Side-chain replacements at a modelled nanobody interface with a Nocardioides oxidoreductase

The starting design is a 112-residue nanobody that rests all three CDR loops against its target, a nitroreductase family deazaflavin-dependent oxidoreductase from Nocardioides sp. All structures and binding effects described here are computed, and none is measured.

Target sequence: MGTDSVCYLTTTGRRSGRPHRIEIWFLERGDAVYLFSGGGERSDWVRNLQREPHVDLELPGRPSQRYSASVVKDADDGLRREMDVKYYATDPGEHITEWARDSTVVRLTPLA

Starting design: EVQLVESGGGLVQAGGSLRLSCVASGISIRGFLMAWYRQPPGNERDWVATIPDSYTRYADSVKGRFTVSRDNAKNTLYLQMNSLEPEDTATYYCWDHDNGIWGQGTLVTVSS

Computed backbone of the complex, before any changes:
Amino acid sequence: MGTDSVCYLTTTGRRSGRPHRIEIWFLERGDAVYLFSGGGERSDWVRNLQREPHVDLELPGRPSQRYSASVVKDADDGLRREMDVKYYATDPGEHITEWARDSTVVRLTPLA
Amino acid sequence: EVQLVESGGGLVQAGGSLRLSCVASGISIRGFLMAWYRQPPGNERDWVATIPDSYTRYADSVKGRFTVSRDNAKNTLYLQMNSLEPEDTATYYCWDHDNGIWGQGTLVTVSS
């Protein structure tokens, strides 16, 4: 997997107020971008964006842009399967990895 | 504070083996997507292997020679490297995708 397979997310630290930039997997659908966390609310970036949902996202080859983040309560199996296909490259068929099935899904929508 | 610390790097002759460890502290890695990457001298960071809970994927260049495993009770990710070649020389990093955290790296030098 090359450098075009990751994005860079910057959240606001919920305790420090400082920017926290991480490298993370992503999936685009239309203008929305989806991020997954197997740790869910144990992950710092999820907890950060739940407190301050305005985040910066740098997609491959594109400038950093402001997004609004929200946790998706009912992410469909199609979305989860797309993430598995993108990053595991082996066709899982009808199977979805436990990571993709159990992950907290965050949707990012651009702020105009 | 969440940290990842790699160890087990060193100088080894071609054909040899090394086992790298990545110990996480400050958070349980259970359920997290973890990965190994490497950065050869003067080159970009390359993906080596990804391990979710039950399904592991390897880069073609290391398939059959490297094995990733995890021990959630010890909060540790392992990389067993066999049949090492000079082109495997690199700094090896573990990555906690779900927290967006990298270790500081451990150097592996494979001599001919």
């Amino acid at each position: 997997m090359g450098t075009d397979s990751v994005c860079y997310l910057t959240t606001t630290g919920r305790r420090s107020g400082r920017p926290h930039r991480i490298e993370i997997w992503f999936l685009e659908r239309g203008d929305a971008v989806y991020l997954f966390s197997g740790g869910g609310e144990r992950s710092d970036w999820v907890r950060n964006l739940q407190r301050e949902p305005h985040v910066d996202l740098e997609l491959p080859g594109r400038p950093s842009q402001r997004y609004s983040a929200s946790v998706v309560k009912d992410a469909d199996d199609g979305l989860r399967r797309e993430m598995d296909v993108k990053y595991y490259a082996t066709d899982p068929g009808e199977h979805i990895t436990e990571w993709a099935r159990d992950s907290t899904v965050v949707r990012l929508t651009p702020l105009a | 504070e969440v940290q990842l610390v790699e160890s087990g790097g060193g100088l080894v002759q071609a054909g040899g083996s090394l086992r790298l460890s990545c110990v996480a502290s400050g958070i349980s890695i259970r359920g997290f997507l973890m990965a190994w990457y490497r950065q050869p001298p003067g080159n970009e960071r390359d993906w080596v292997a990804t391990i979710p809970d039950s399904y592991t994927r390897y880069a073609d260049s290391v398939k059959g020679r490297f094995t990733v495993s995890r021990d959630n009770a010890k909060n540790t990710l392992y990389l067993q490297m066999n049949s090492l070649e000079p082109e495997d020389t690199a700094t090896y990093y573990c990555w906690d995708h779900d927290n967006g955290i990298w270790g500081q790296g451990t150097l592996v030098t494979v001599s001919s």

Numbering is sequential along each chain rather than by an antibody scheme, and residues belong to the binder unless marked as the target's. In CDR3, H97 lies against target I24, W25 and W99, while D98 hydrogen-bonds to target G38, S43, W45 and W99. CDR1 gathers around target R42, and CDR2 around target Y88. Each mutant derives from, and is compared with, the best design so far, called the parent sequence.

1. G31→K, in CDR1, is predicted to destabilize the complex. The glycine only grazes target G38 and W99, and the lysine mutant cannot be placed reliably. A long, charged side chain may be hard to accommodate here.

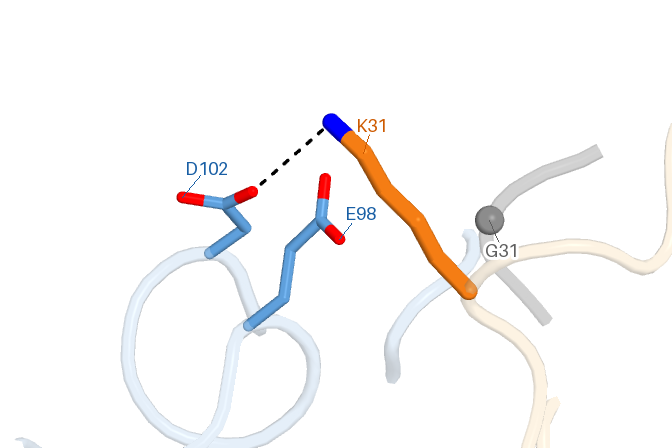
G31→K, with the old residue in gray, the new in orange, and target E98 and D102 in blue. In every panel, a dashed line is a polar contact in that particular model; the text follows the consensus of the predictions, so the two can differ.

2. T50→S, in CDR2, comes out level with the parent sequence and is not kept. Losing the methyl group loosens packing against target W25 and Y88, and Y55 and N99 also give up contacts, apparently at little cost.

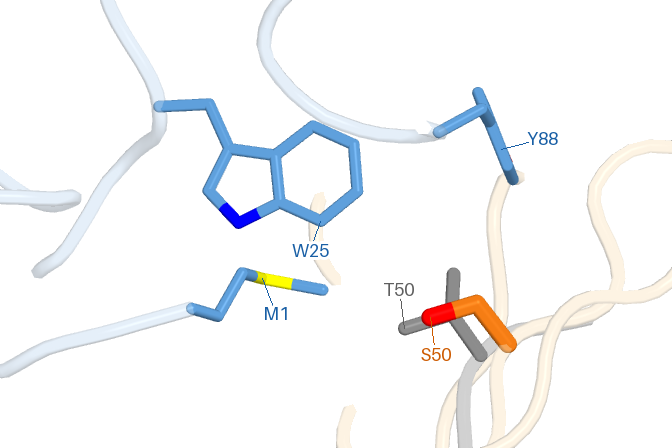
T50→S beside target M1, W25 and Y88.

3. R30→G/P52→L, spanning CDR1 and CDR2, falls far behind in the prediction. In the parent sequence, the R30 backbone bonds to target R42 and P52 rests on target Y88. Both replacements could make their loops more flexible, but no dependable structure emerges to test this.

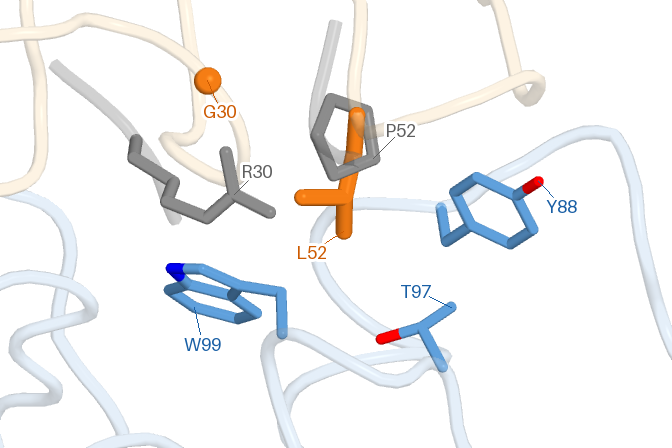
P52→L and R30→G, with target Y88, T97 and W99.

4. G100→R, in CDR3, is greatly inferior by the score. The glycine skims target I22 and E23. The mutant's position is uncertain, but crowding or backbone strain may outweigh any attraction between arginine and the nearby glutamate.

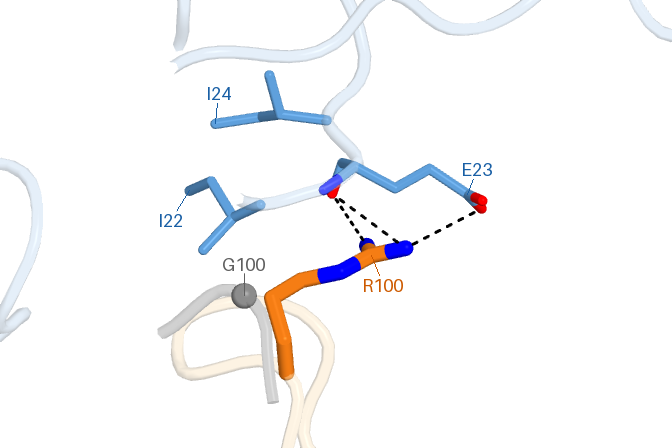
G100→R beside target I22, E23 and I24.

5. N99→S, also in CDR3, comes out behind in the prediction. The asparagine hydrogen-bonds to the backbone of target D44. Serine may be too short to do so, although the mutant has no reliable placement.

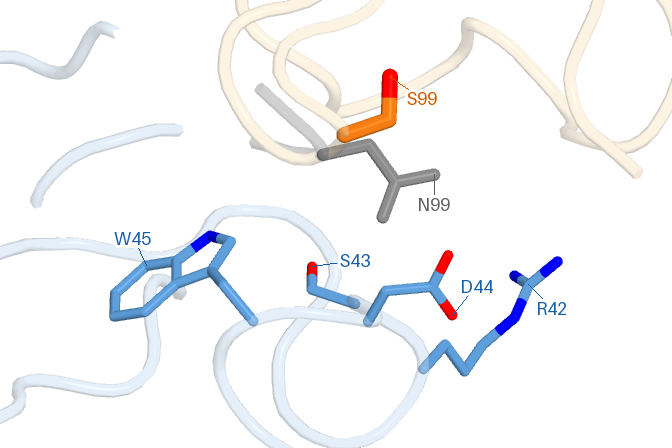
N99→S with target R42, S43, D44 and W45.

6. R30→K/T50→L, in CDR1 and CDR2, is predicted to stabilize the complex and becomes the parent sequence. K30 keeps the backbone bond to target R42, and L50 lies against target W25 and Y88 as threonine did. Leucine may cover these aromatic rings better, but the partners are unchanged and neither replacement can be credited alone.

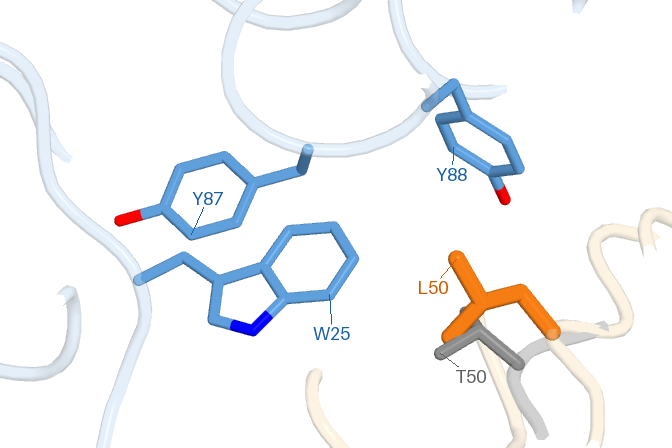
T50→L beside target W25, Y87 and Y88.

7. I27→R/G100→D, in CDR1 and CDR3, is predicted to destabilize the complex strongly. Position 27 trades packing on target R42 for a bond to its backbone and a salt bridge with target D44, but approaches the like charge of target R47. D100 presses on target I22, and although bonds form elsewhere, W95, H97 and D98 each lose packing. The added polar contacts seem not to compensate for a disturbed CDR3.

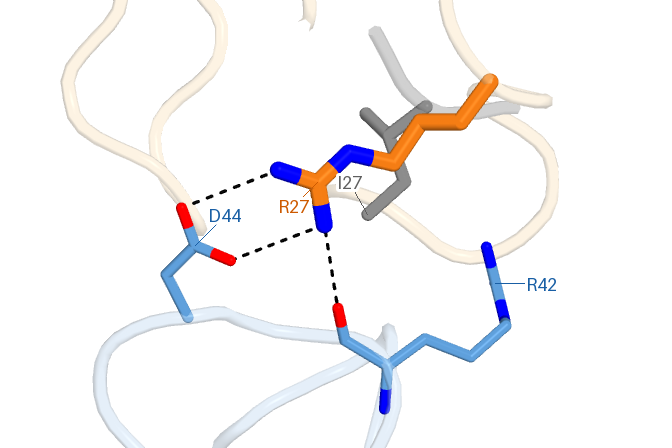
I27→R with target R42 and D44.

8. L50→E/Y55→S/N99→G, across CDR2 and CDR3, is far inferior by the score. It removes side chains that cover target W25, Y88 and T97 and bond to target D44, and it yields no trustworthy structure. Burying glutamate among aromatic rings is one plausible penalty among several.

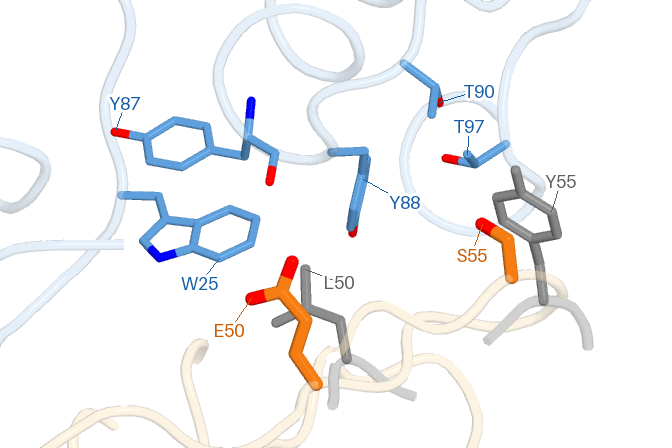
L50→E and Y55→S, with target W25, Y88 and T97.

9. L33→V/P52→D/H97→V, with one replacement in each CDR, comes out far behind in the prediction. L33 and H97 normally share target W25 and W99, and P52 meets target Y88. The mutant's placement is unresolved, but valines have less reach and cannot reproduce histidine's bond to the target W25 backbone.

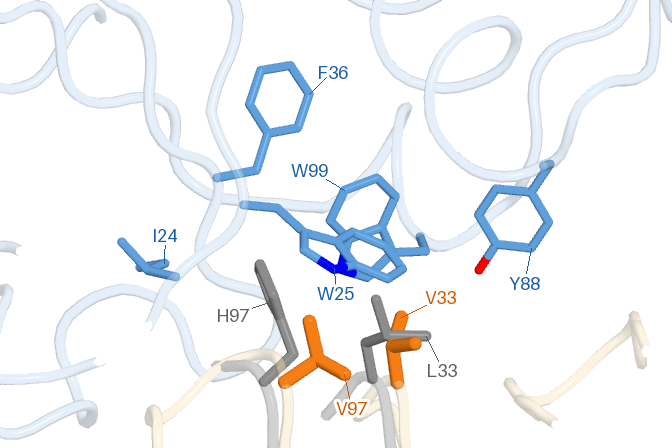
H97→V and L33→V, with target I24, W25 and W99.

10. G31→N/S54→H/Y55→T, in CDR1 and CDR2, leaves the prediction essentially unchanged, so the parent sequence stays. N31 remains peripheral, position 54 loses its hydrogen bond to target E98, and position 55 its packing on target Y88 and T97. A new bond from framework W102 to target E23 may offset these losses.

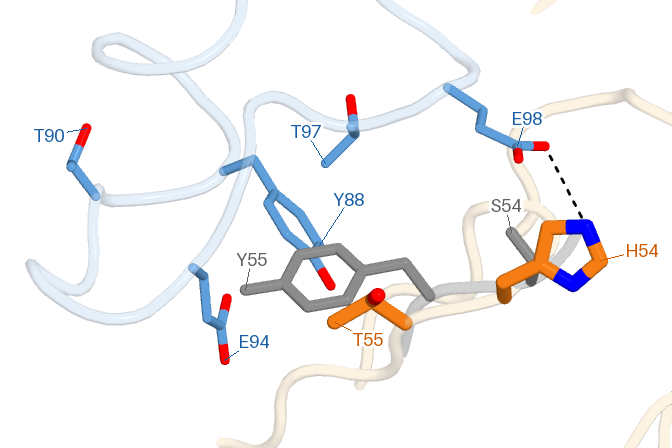
Y55→T and S54→H, with target Y88, T97 and E98.

11. N99→S, now in the parent sequence carrying K30 and L50, is predicted to destabilize the complex severely. Here asparagine both lies against target S43 and bonds to the target D44 backbone. Serine again gives no settled arrangement, supporting a role for the amide.

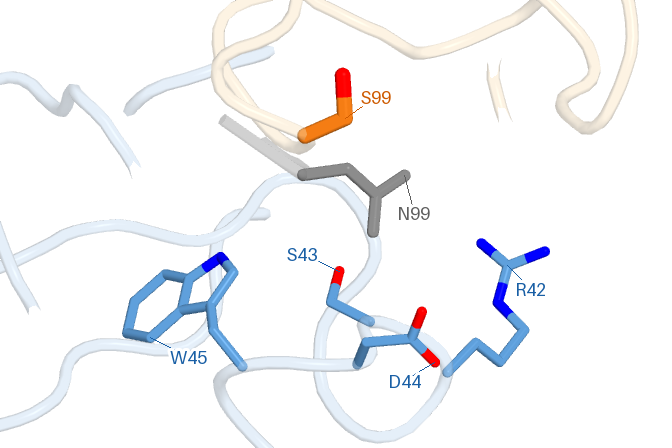
N99→S beside target R42, S43, D44 and W45.

12. I27→F/F32→L/L50→F, in CDR1 and CDR2, is inferior by the score. F50 still meets target W25 and Y88, but F27 leaves target R42, and L32 only brushes the target loop that F32 covered. S28 and K30 also lose their backbone bonds to target R42, so a loosened CDR1 is a plausible cause.

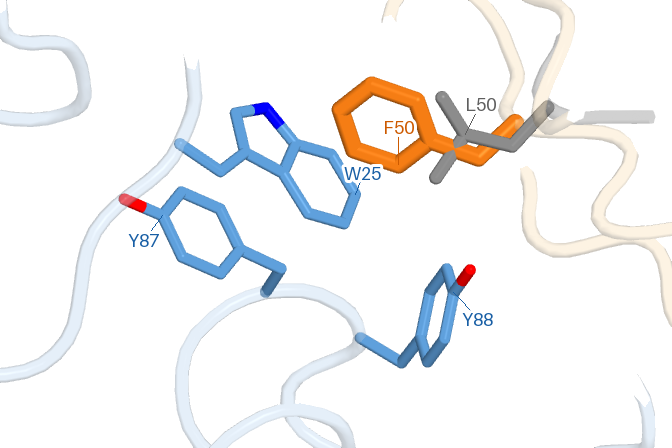
L50→F with target W25, Y87 and Y88.

13. P52→F/S54→H/Y55→E, all in CDR2, comes out ahead in the prediction and is carried forward. Whereas proline rested on target Y88, F52 lies against target G38, E98 and W99. H54 bonds to target E98 through its own backbone, and E55 leaves target Y88, stays on target T97 and bonds to the target E98 backbone. Together these gains appear to outweigh the closeness of like charges and the release of target R42 by I27 and S28.

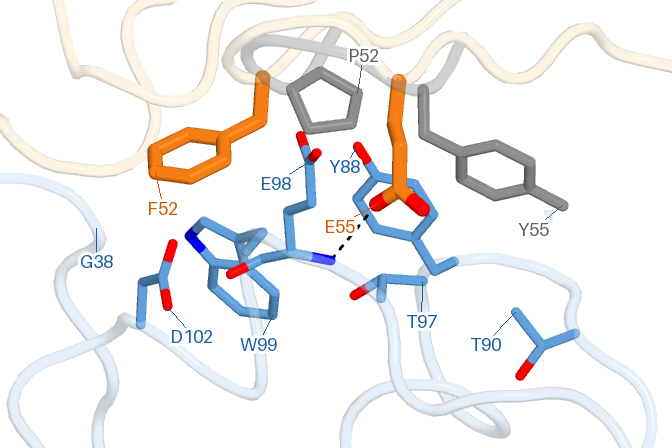
Y55→E and P52→F, with target G38, Y88, T97, E98 and W99.

14. L50→T, restoring the starting CDR2 residue, is superior by the score and gives the new parent sequence. Threonine gives up packing on target W25 but adds a hydrogen bond to target Y88. The framework also engages: Y37 bonds to target W25, R45 forms a salt bridge with target E23, and W47 meets target Y88 as L33 leaves it. The preference at position 50 may therefore depend on the rest of CDR2.

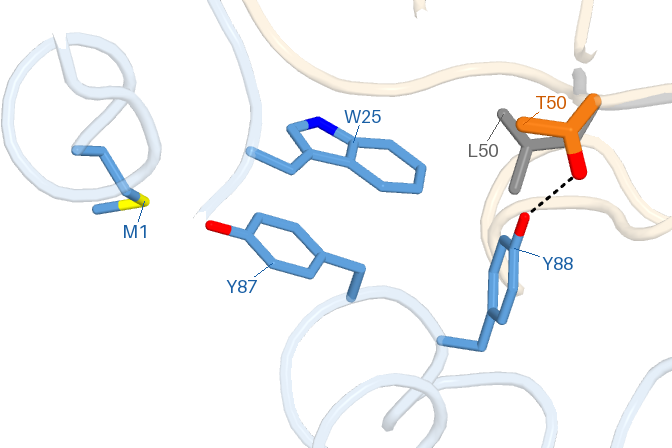
L50→T beside target W25, Y87 and Y88.

15. T50→V is predicted to destabilize the complex greatly. Valine has nearly the shape of threonine and still touches target Y88, but cannot hydrogen-bond to it. W47 and H54 lose contacts too, suggesting that the hydroxyl helps organize this version of the interface.

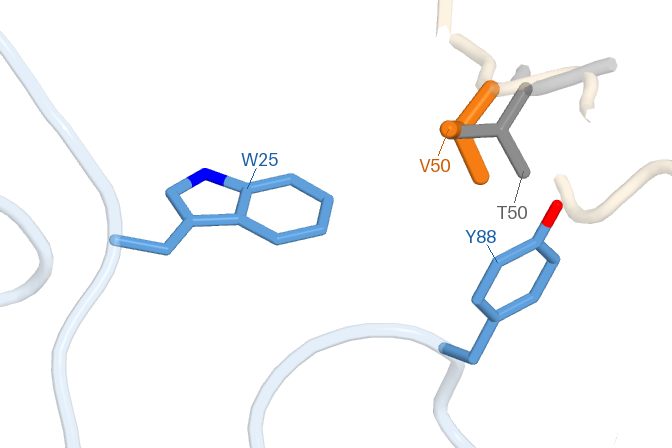
T50→V with target W25 and Y88.

16. F52→V falls far behind in the prediction. The smaller side chain keeps target W99 but exchanges target G38, E98 and D102 for target Y88. Earlier CDR1 contacts return while those newly made by Y37, W47 and T50 disappear, implying that the phenyl ring supports the framework's engagement.

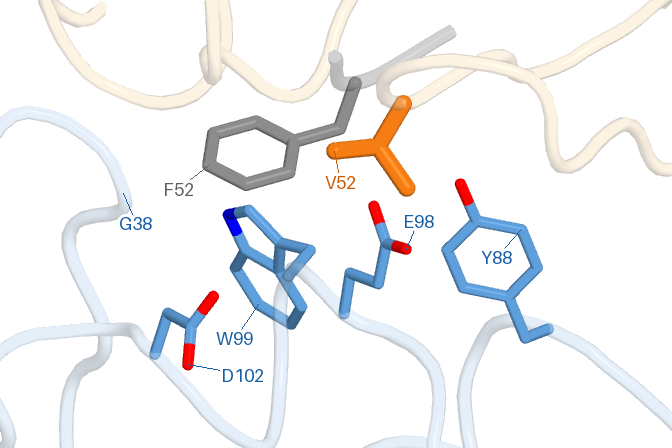
F52→V with target G38, Y88, E98, W99 and D102.

17. F52→L/D53→Y/H97→A, in CDR2 and CDR3, is much inferior by the score. Replacing D53 should ease repulsion from target E98 and D102, but two rings that contact target W99 are lost, along with a bond to target W25. With no reliable structure, these effects cannot be separated.

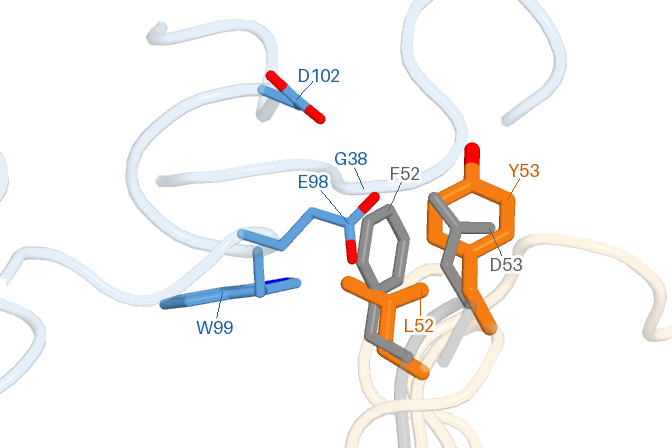
F52→L and D53→Y, with target G38, E98, W99 and D102.

18. A59→L/N99→L, in CDR2 and CDR3, comes out far behind in the prediction. Position 59 has no consistent partner before or after, and N99 by now only grazes the target, as does leucine. The binder nevertheless shifts, breaking the links from R45 to target E23 and T50 to target Y88. The local contacts do not explain why.

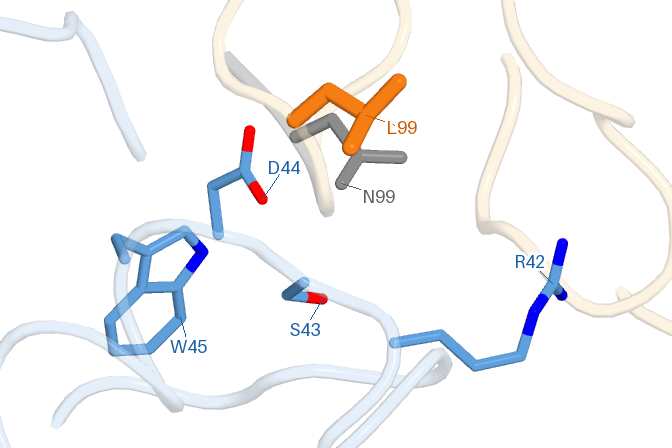
N99→L beside target R42, S43, D44 and W45.

19. G31→S/D98→T, in CDR1 and CDR3, is predicted to destabilize the complex sharply. G31 makes only glancing contact, whereas D98 bonds to target W99 and the backbone of target G38 and G39. Threonine probably cannot stand in for that carboxylate, although the mutant's placement is uncertain and serine may contribute.

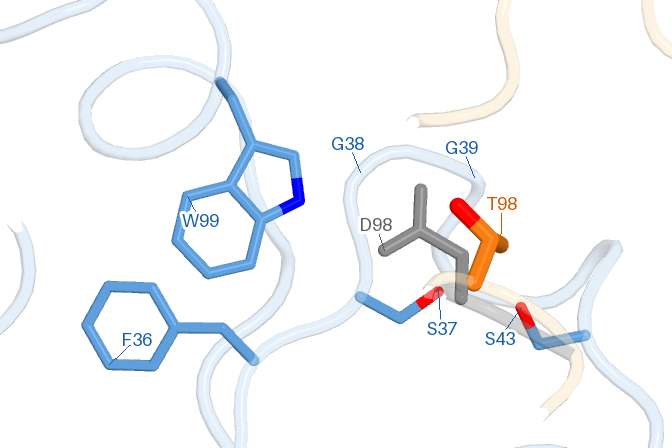
D98→T laid onto the pose of the parent sequence, with target S37, G38, G39, S43 and W99.

The best design overall is mutant 14, which carries R30→K/P52→F/S54→H/Y55→E relative to the start. It is far superior to the starting design by the score, and its interface is predicted with confidence.

Final design: EVQLVESGGGLVQAGGSLRLSCVASGISIKGFLMAWYRQPPGNERDWVATIFDHETRYADSVKGRFTVSRDNAKNTLYLQMNSLEPEDTATYYCWDHDNGIWGQGTLVTVSS

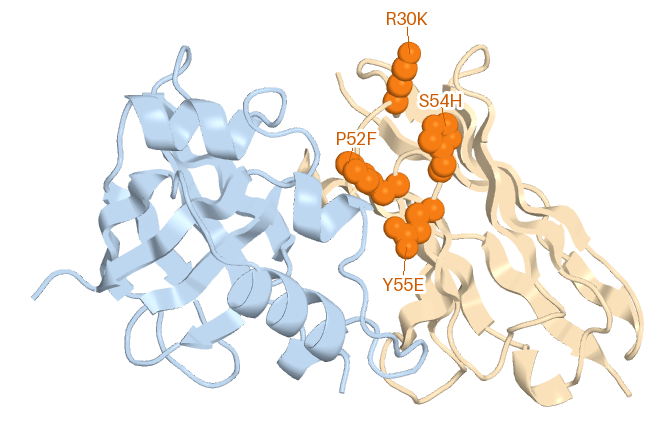
The final complex, with the target in pale blue, the binder in pale orange, and side chains that differ from the start as orange spheres.

Against this target, the predictions favor a binder that covers target W25, Y88 and W99 while hydrogen-bonding to the nearby backbone. The clearest preferences are an aromatic ring at position 52 and, alongside it, a small hydroxyl-bearing threonine at 50, with framework Y37, R45 and W47 extending the interface. Asparagine is preferred to serine at 99. The modelled contacts also support hydrophobic F32 and L33, histidine at 97 and aspartate at 98, although these are replaced only in combination. Likewise, K30, H54 and E55 are favored only as members of a group.

The predictions disfavor valine at 50 or 52 in the final setting, lysine at 31 and charged residues in place of G100. Extra polar contacts at the rim appear to be poor compensation for lost CDR3 packing, whereas some like charge near target E98 and D102 is tolerated.